The target was a bacterial metal-sulfur cluster assembly factor, or possibly one domain of it. The site lay toward its N-terminus, where an exposed β-strand runs beside helical surface and short loops. The binder was a 120-residue nanobody.

Target sequence: MVDKEKVITALRDVYDPEIGVNVVDLGLIKELKIDNDNVTVDMVLTIPGCPLREYMISQVRETVESVEGVKSVTVNLLDDVWSW

Starting nanobody: QVQLQESGGGLVQAGGSLRLSCAASGSIYNIIRTDWDRQAPGKQRELVATIYSDGGTDYADSVKGRFTISRDNAKNTVYLQMNSLKPEDTAVYYCNATQLLDIGIRVKYWGQGTQVTVSS

The predicted pose of the binder on its target:
């Protein structure tokens, strides 16, 4: 069983390289969907069309994949505009 | 963690009724909505009914007037009453709940599903 608190703790280590604040504290993580060993992360970026989009998606995916019990991770980038 | 357990599925003849249950256990706080979804073989998962924390409800057009979602807070259980069942209602029915954490992140949990089969 994947522990949501461990997922959130791990995500606090992922930083937006332009702002220098982690993705959780920035409010970029909107929803976690936990289905046994499969985790889906719904997130937004600080800037629409950000050139670091692929970097941020891969950092989030890799970080959540490293959490105990996680077998697969899907990262969905939402169309919503970032706000604190 | 929140755990959801569906029950009440089975085989029923067209025109019949079933009542599905979704019992929630674990760290049950600030559940803002509970949904019933269904997935028939070869089809995409479909939202069937929603109940919100304030008691409001929404239904898919295909089930309006036949299905009713309700909640018993004392039992931490959400129900789907399915009346006037049709063969088209045959599917695996999934319960899912959305929890809103204090930090503003939503966490969505699913049950394992319960099979409903409606024969003609």

All structures were computed rather than measured, as was every verdict on whether a change strengthened, weakened or preserved binding. Numbering runs sequentially along each chain, without an antibody scheme.

In the starting model, CDR3 lay along the target's strand from Lys30 to Ile34 and reached across to its helical Lys4 and Ile8. Each step altered the parent sequence, meaning the best design up to that point.

The first step, Gly104 to Gln in CDR3, was predicted to hinder binding severely. The glycine had only grazed the target's Lys30, and the glutamine variant had no reliable pose. So slight a contact hardly explains the loss, but the loop may need glycine's small size or backbone freedom here.

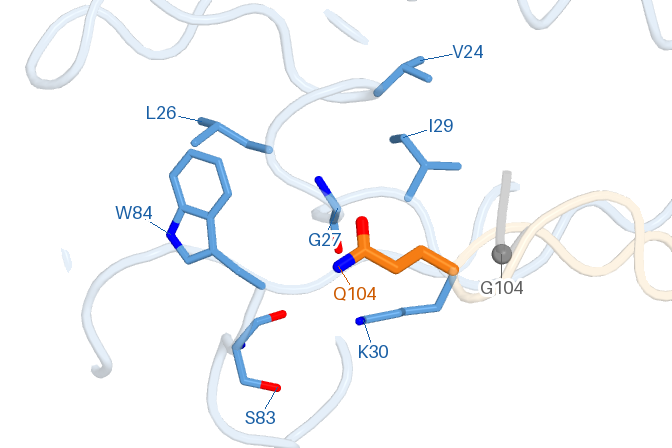
Gly104 to Gln overlaid on the parent pose near target Ile29 and Lys30, with the old residue gray, the new one orange and the target blue. Here and below, any dashes link polar atoms that lie close in one sampled model; the discussion ignores those that don't recur across predictions.

Arg106 to Glu, also in CDR3, left the binder far looser than the parent sequence in the prediction. The arginine had packed against the target's Glu31 and formed a salt bridge with it, while its backbone hydrogen-bonded to that of Lys30 and Leu32. The variant could not be placed with confidence, plausibly because it set one carboxylate against another.

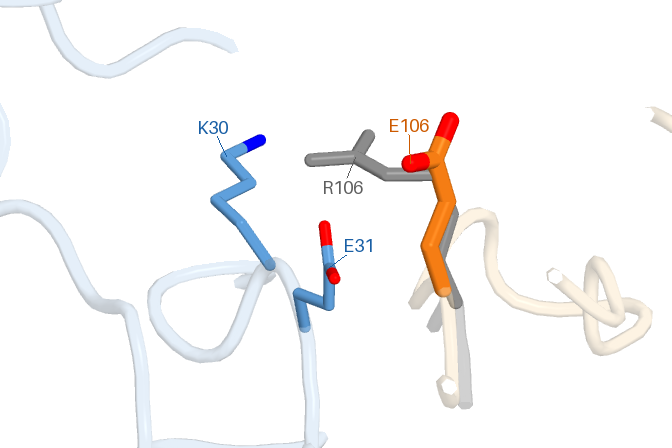
Arg106 to Glu overlaid on the parent pose, with target Lys30 and Glu31.

Swapping Ile105 to Lys gave a much weaker predicted binder. This CDR3 isoleucine had rested on the target's Ile29 and Leu32, and no dependable pose emerged with lysine. Pressing a charge against those hydrophobic residues would probably cost hydration with little in return.

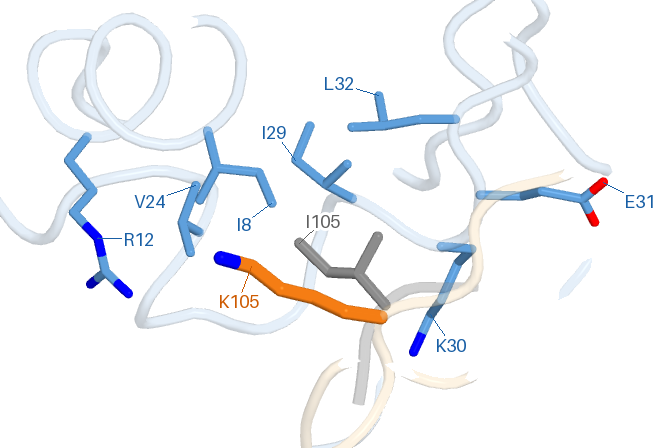
Ile105 to Lys overlaid on the parent pose, with target Val24, Ile29 and Leu32.

The Leu101 to Tyr variant showed sharply reduced binding in the calculation. Leucine, in CDR3, had packed against the target's Lys4, whose long aliphatic stem can act as a hydrophobic surface. The tyrosine variant's placement was uncertain, perhaps because a rigid ring fitted poorly against the helix.

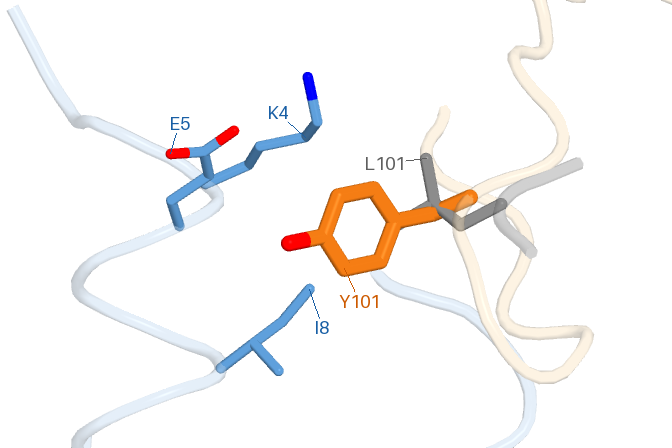
Leu101 to Tyr, with target Lys4, Glu5 and Ile8.

The computed effect of Leu101 to Arg on target engagement was a large drop. Again no trustworthy pose replaced the leucine's packing on target Lys4. Arginine would bring a positive charge close to the lysine's, though bulk could account for both this result and the tyrosine's.

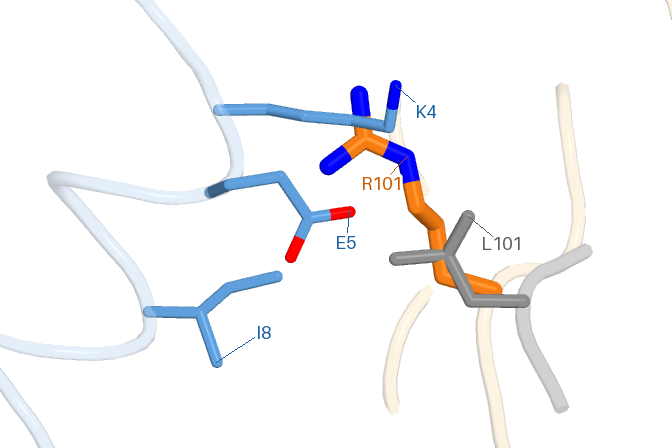
Leu101 to Arg overlaid on the parent pose, with target Lys4, Glu5 and Ile8.

For this binder, Ile103 to Lys was predicted to hinder binding greatly. The CDR3 isoleucine had made a hydrophobic contact with the target's Ile8, which a charged side chain would presumably reproduce poorly. The variant found no convincing pose, and the starting design remained the parent sequence.

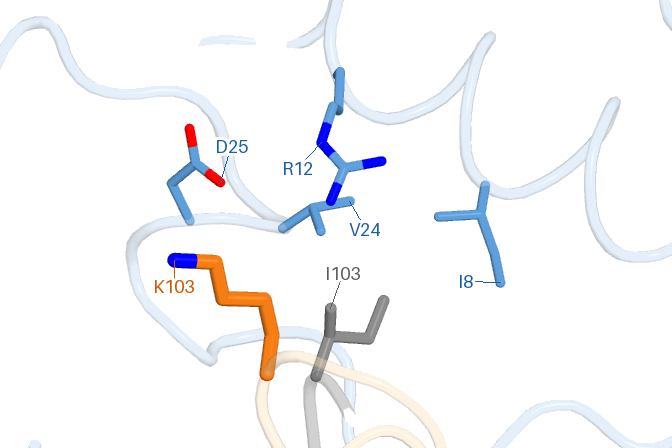
Ile103 to Lys, with target Ile8, Arg12, Val24 and Asp25.

Tyr29 to Gly, in CDR1, produced a binder modelled as tighter than the parent sequence, and it was carried forward. Neither residue touched the target consistently, although the binder's framework Trp110 gained packing on target Asp35. Removing the ring may have let neighboring loops settle differently, but the contacts do not establish a cause.

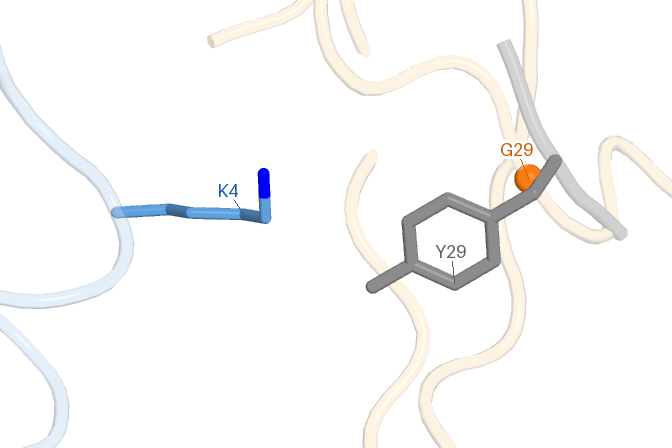
Tyr29 to Gly, with target Lys4.

With Gly104 to Glu swapped in, the binder was predicted to end up far weaker. Glycine's faint contact with target Lys30 gave way to an unreliable pose, even though glutamate might have paired with that lysine. Neutral and acidic replacements had now fared alike, suggesting a constraint of space or backbone shape.

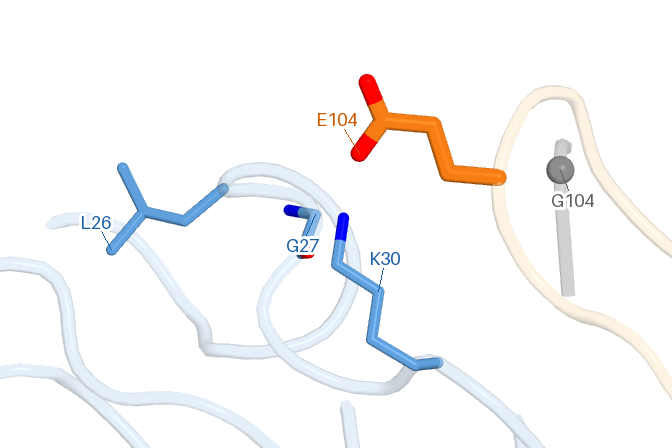
Gly104 to Glu, with target Leu26, Gly27 and Lys30.

The Ser27 to Asn variant showed essentially unchanged predicted binding and was not kept. In the parent sequence this CDR1 serine hydrogen-bonded to the target's Lys4, whereas asparagine merely brushed it. The bond apparently contributed little, as is common where water competes for the same groups.

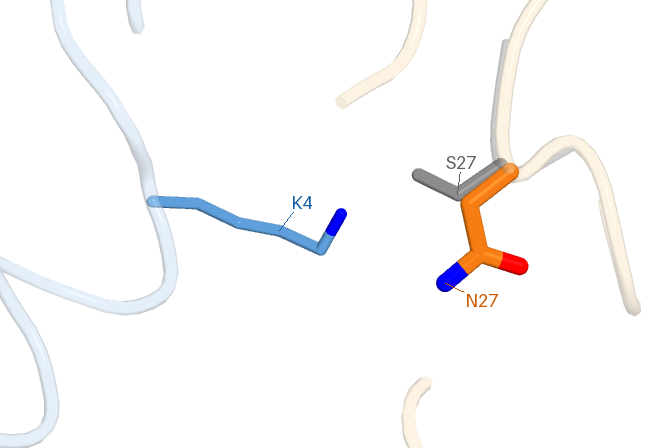
Ser27 to Asn, with target Lys4.

Gln99 to Glu improved computed target engagement and joined the parent sequence. The CDR3 glutamine had scarcely reached the target's Lys4, while glutamate, nearly the same shape but charged, formed a salt bridge with it. The binder's Gln1 also gained a hydrogen bond to that lysine's backbone. The new charge pair seemingly outweighed the packing lost by binder Ile105 on target Leu32 and by binder Trp110 on target Asp35.

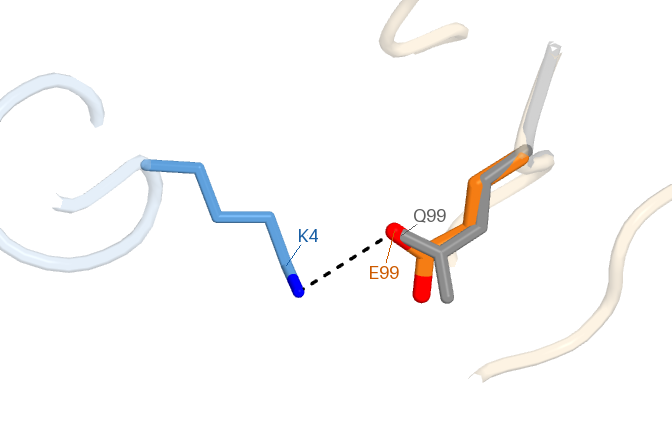
Gln99 to Glu, with target Lys4.

Tyr109 to Phe, at the end of CDR3, was predicted to help binding and was retained. Tyrosine had packed on the target's Ile34; phenylalanine packed on both Ile34 and Lys4, and the binder's Trp110 regained its contact with target Asp35. Without the hydroxyl, the ring probably sat more comfortably between the isoleucine and the lysine's stem.

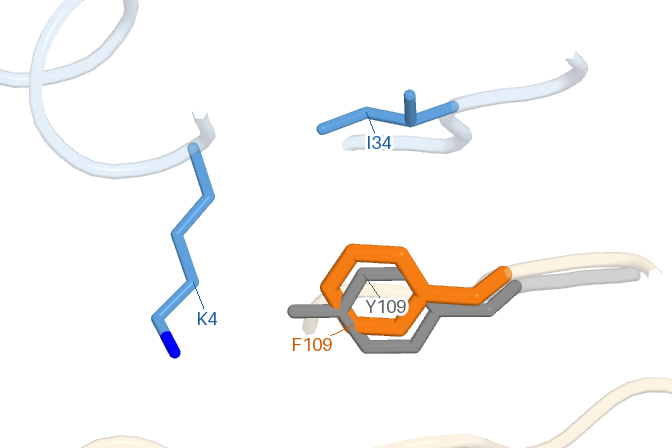
Tyr109 to Phe, with target Lys4 and Ile34.

Reverting Glu99 to Gln made the binder much looser than the parent sequence in the model. The salt bridge to target Lys4 dwindled to a glancing contact, and the binder's Gln3 lost its packing on target Met1. The comparison had now run in both directions, strengthening the case that the negative charge mattered.

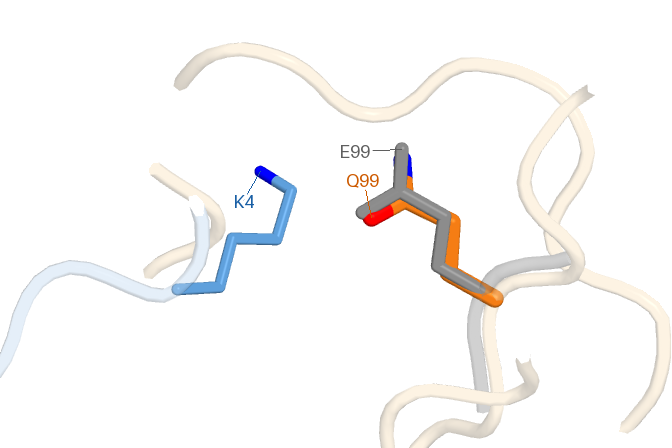
Glu99 to Gln, with target Lys4.

Swapping Ile103 to Lys in the current parent sequence gave a weaker predicted binder. This time there was a pose to inspect: the packing on target Ile8 was gone, and lysine only skimmed Val24 and Asp25, with no salt bridge to the aspartate. The penalty was milder than before, perhaps because the intervening mutations helped hold the interface together.

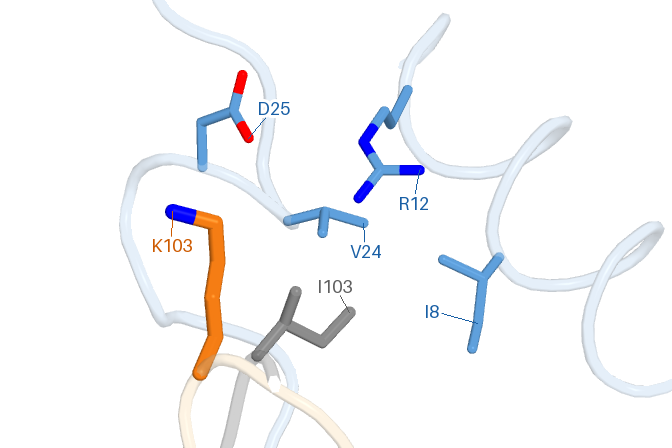
Ile103 to Lys, with target Ile8, Arg12, Val24 and Asp25.

The Ile105 to Val variant showed about the same computed binding, so isoleucine stayed. Both residues packed on the target's Ile29, and the binder's Trp110 picked up a contact with target Ile34. Set beside the lysine result, this suggested that a branched hydrophobic side chain mattered more than its exact length.

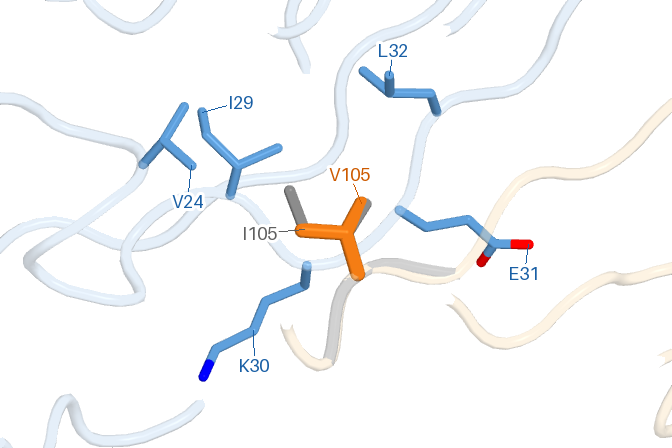
Ile105 to Val, with target Val24, Ile29 and Leu32.

Phe109 to Asp cut predicted target engagement sharply. The ring had covered the target's Lys4 and Ile34, but aspartate made only marginal contact with Ile34 and no salt bridge to the lysine. Binder Leu101 also came off Lys4, and binder Val107 off Ile34, so the ring appeared to support a whole hydrophobic cluster.

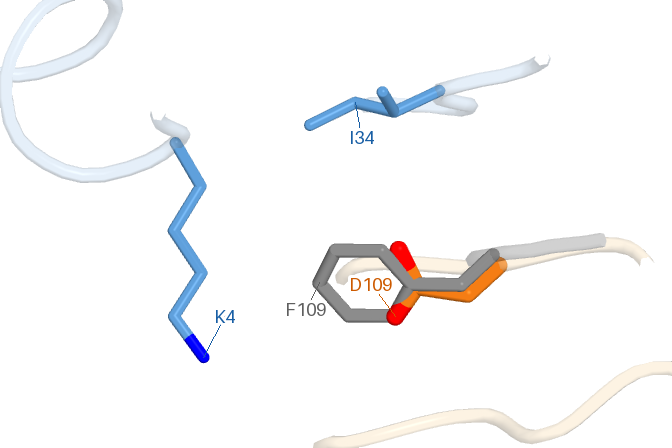
Phe109 to Asp, with target Lys4 and Ile34.

Leu101 to Ala was predicted to hinder binding. Alanine made no lasting contact in place of leucine's packing on target Lys4, and binder Gln3 lost target Met1, although binder Ile105 gained packing on target Glu31 and Leu32. With smaller and larger replacements all disfavored, a medium-sized aliphatic residue seemed the best fit.

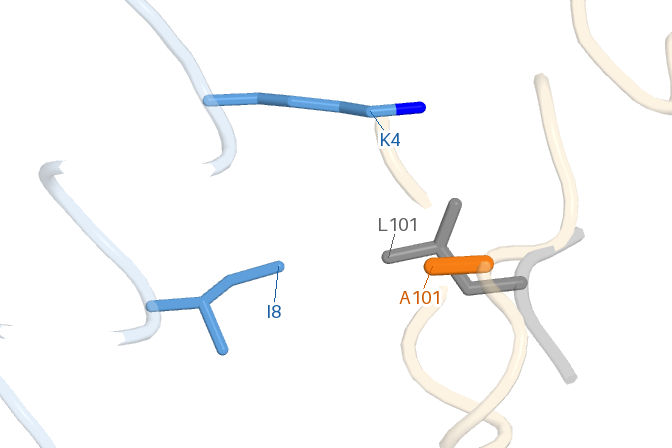
Leu101 to Ala, with target Lys4 and Ile8.

The best design overall combined Tyr29 to Gly, Gln99 to Glu and Tyr109 to Phe. It had a confidently modelled interface and was predicted to bind far better than the starting nanobody.

Final nanobody: QVQLQESGGGLVQAGGSLRLSCAASGSIGNIIRTDWDRQAPGKQRELVATIYSDGGTDYADSVKGRFTISRDNAKNTVYLQMNSLKPEDTAVYYCNATELLDIGIRVKFWGQGTQVTVSS

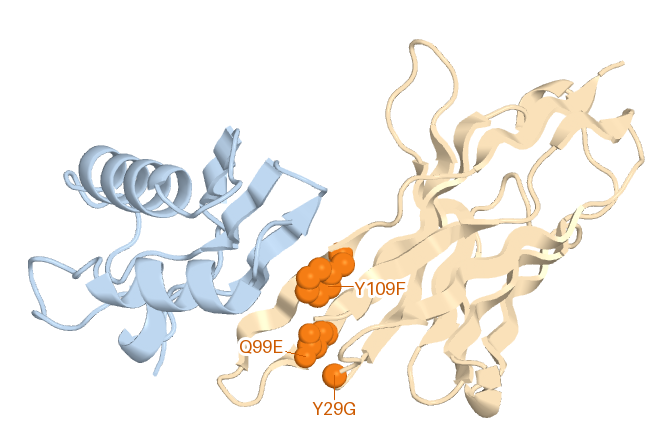
The final complex, with the target pale blue, the binder pale orange and the positions changed from the start as orange spheres.

For this target, the predictions favored a CDR3 that pairs with the exposed strand, using the backbone of binder Arg106 and Lys108 to hydrogen-bond with target Lys30, Leu32 and Ile34. They favored a positive side chain at binder position 106 facing target Glu31, and a negative one at 99 facing target Lys4. That lysine's stem and target Ile34 were best covered by binder Leu101 and Phe109, alongside Val107, which was never varied. Binder position 103 called for a hydrophobic residue against target Ile8, position 105 for isoleucine or valine against target Ile29, and position 104 for glycine. In CDR1, glycine was preferred to tyrosine at 29 for unclear reasons.

The predictions argued against charges at binder positions 101, 103, 105 and 109, against enlarging or trimming Leu101, against long side chains at 104, and against reversing the charge at 106 or neutralizing it at 99.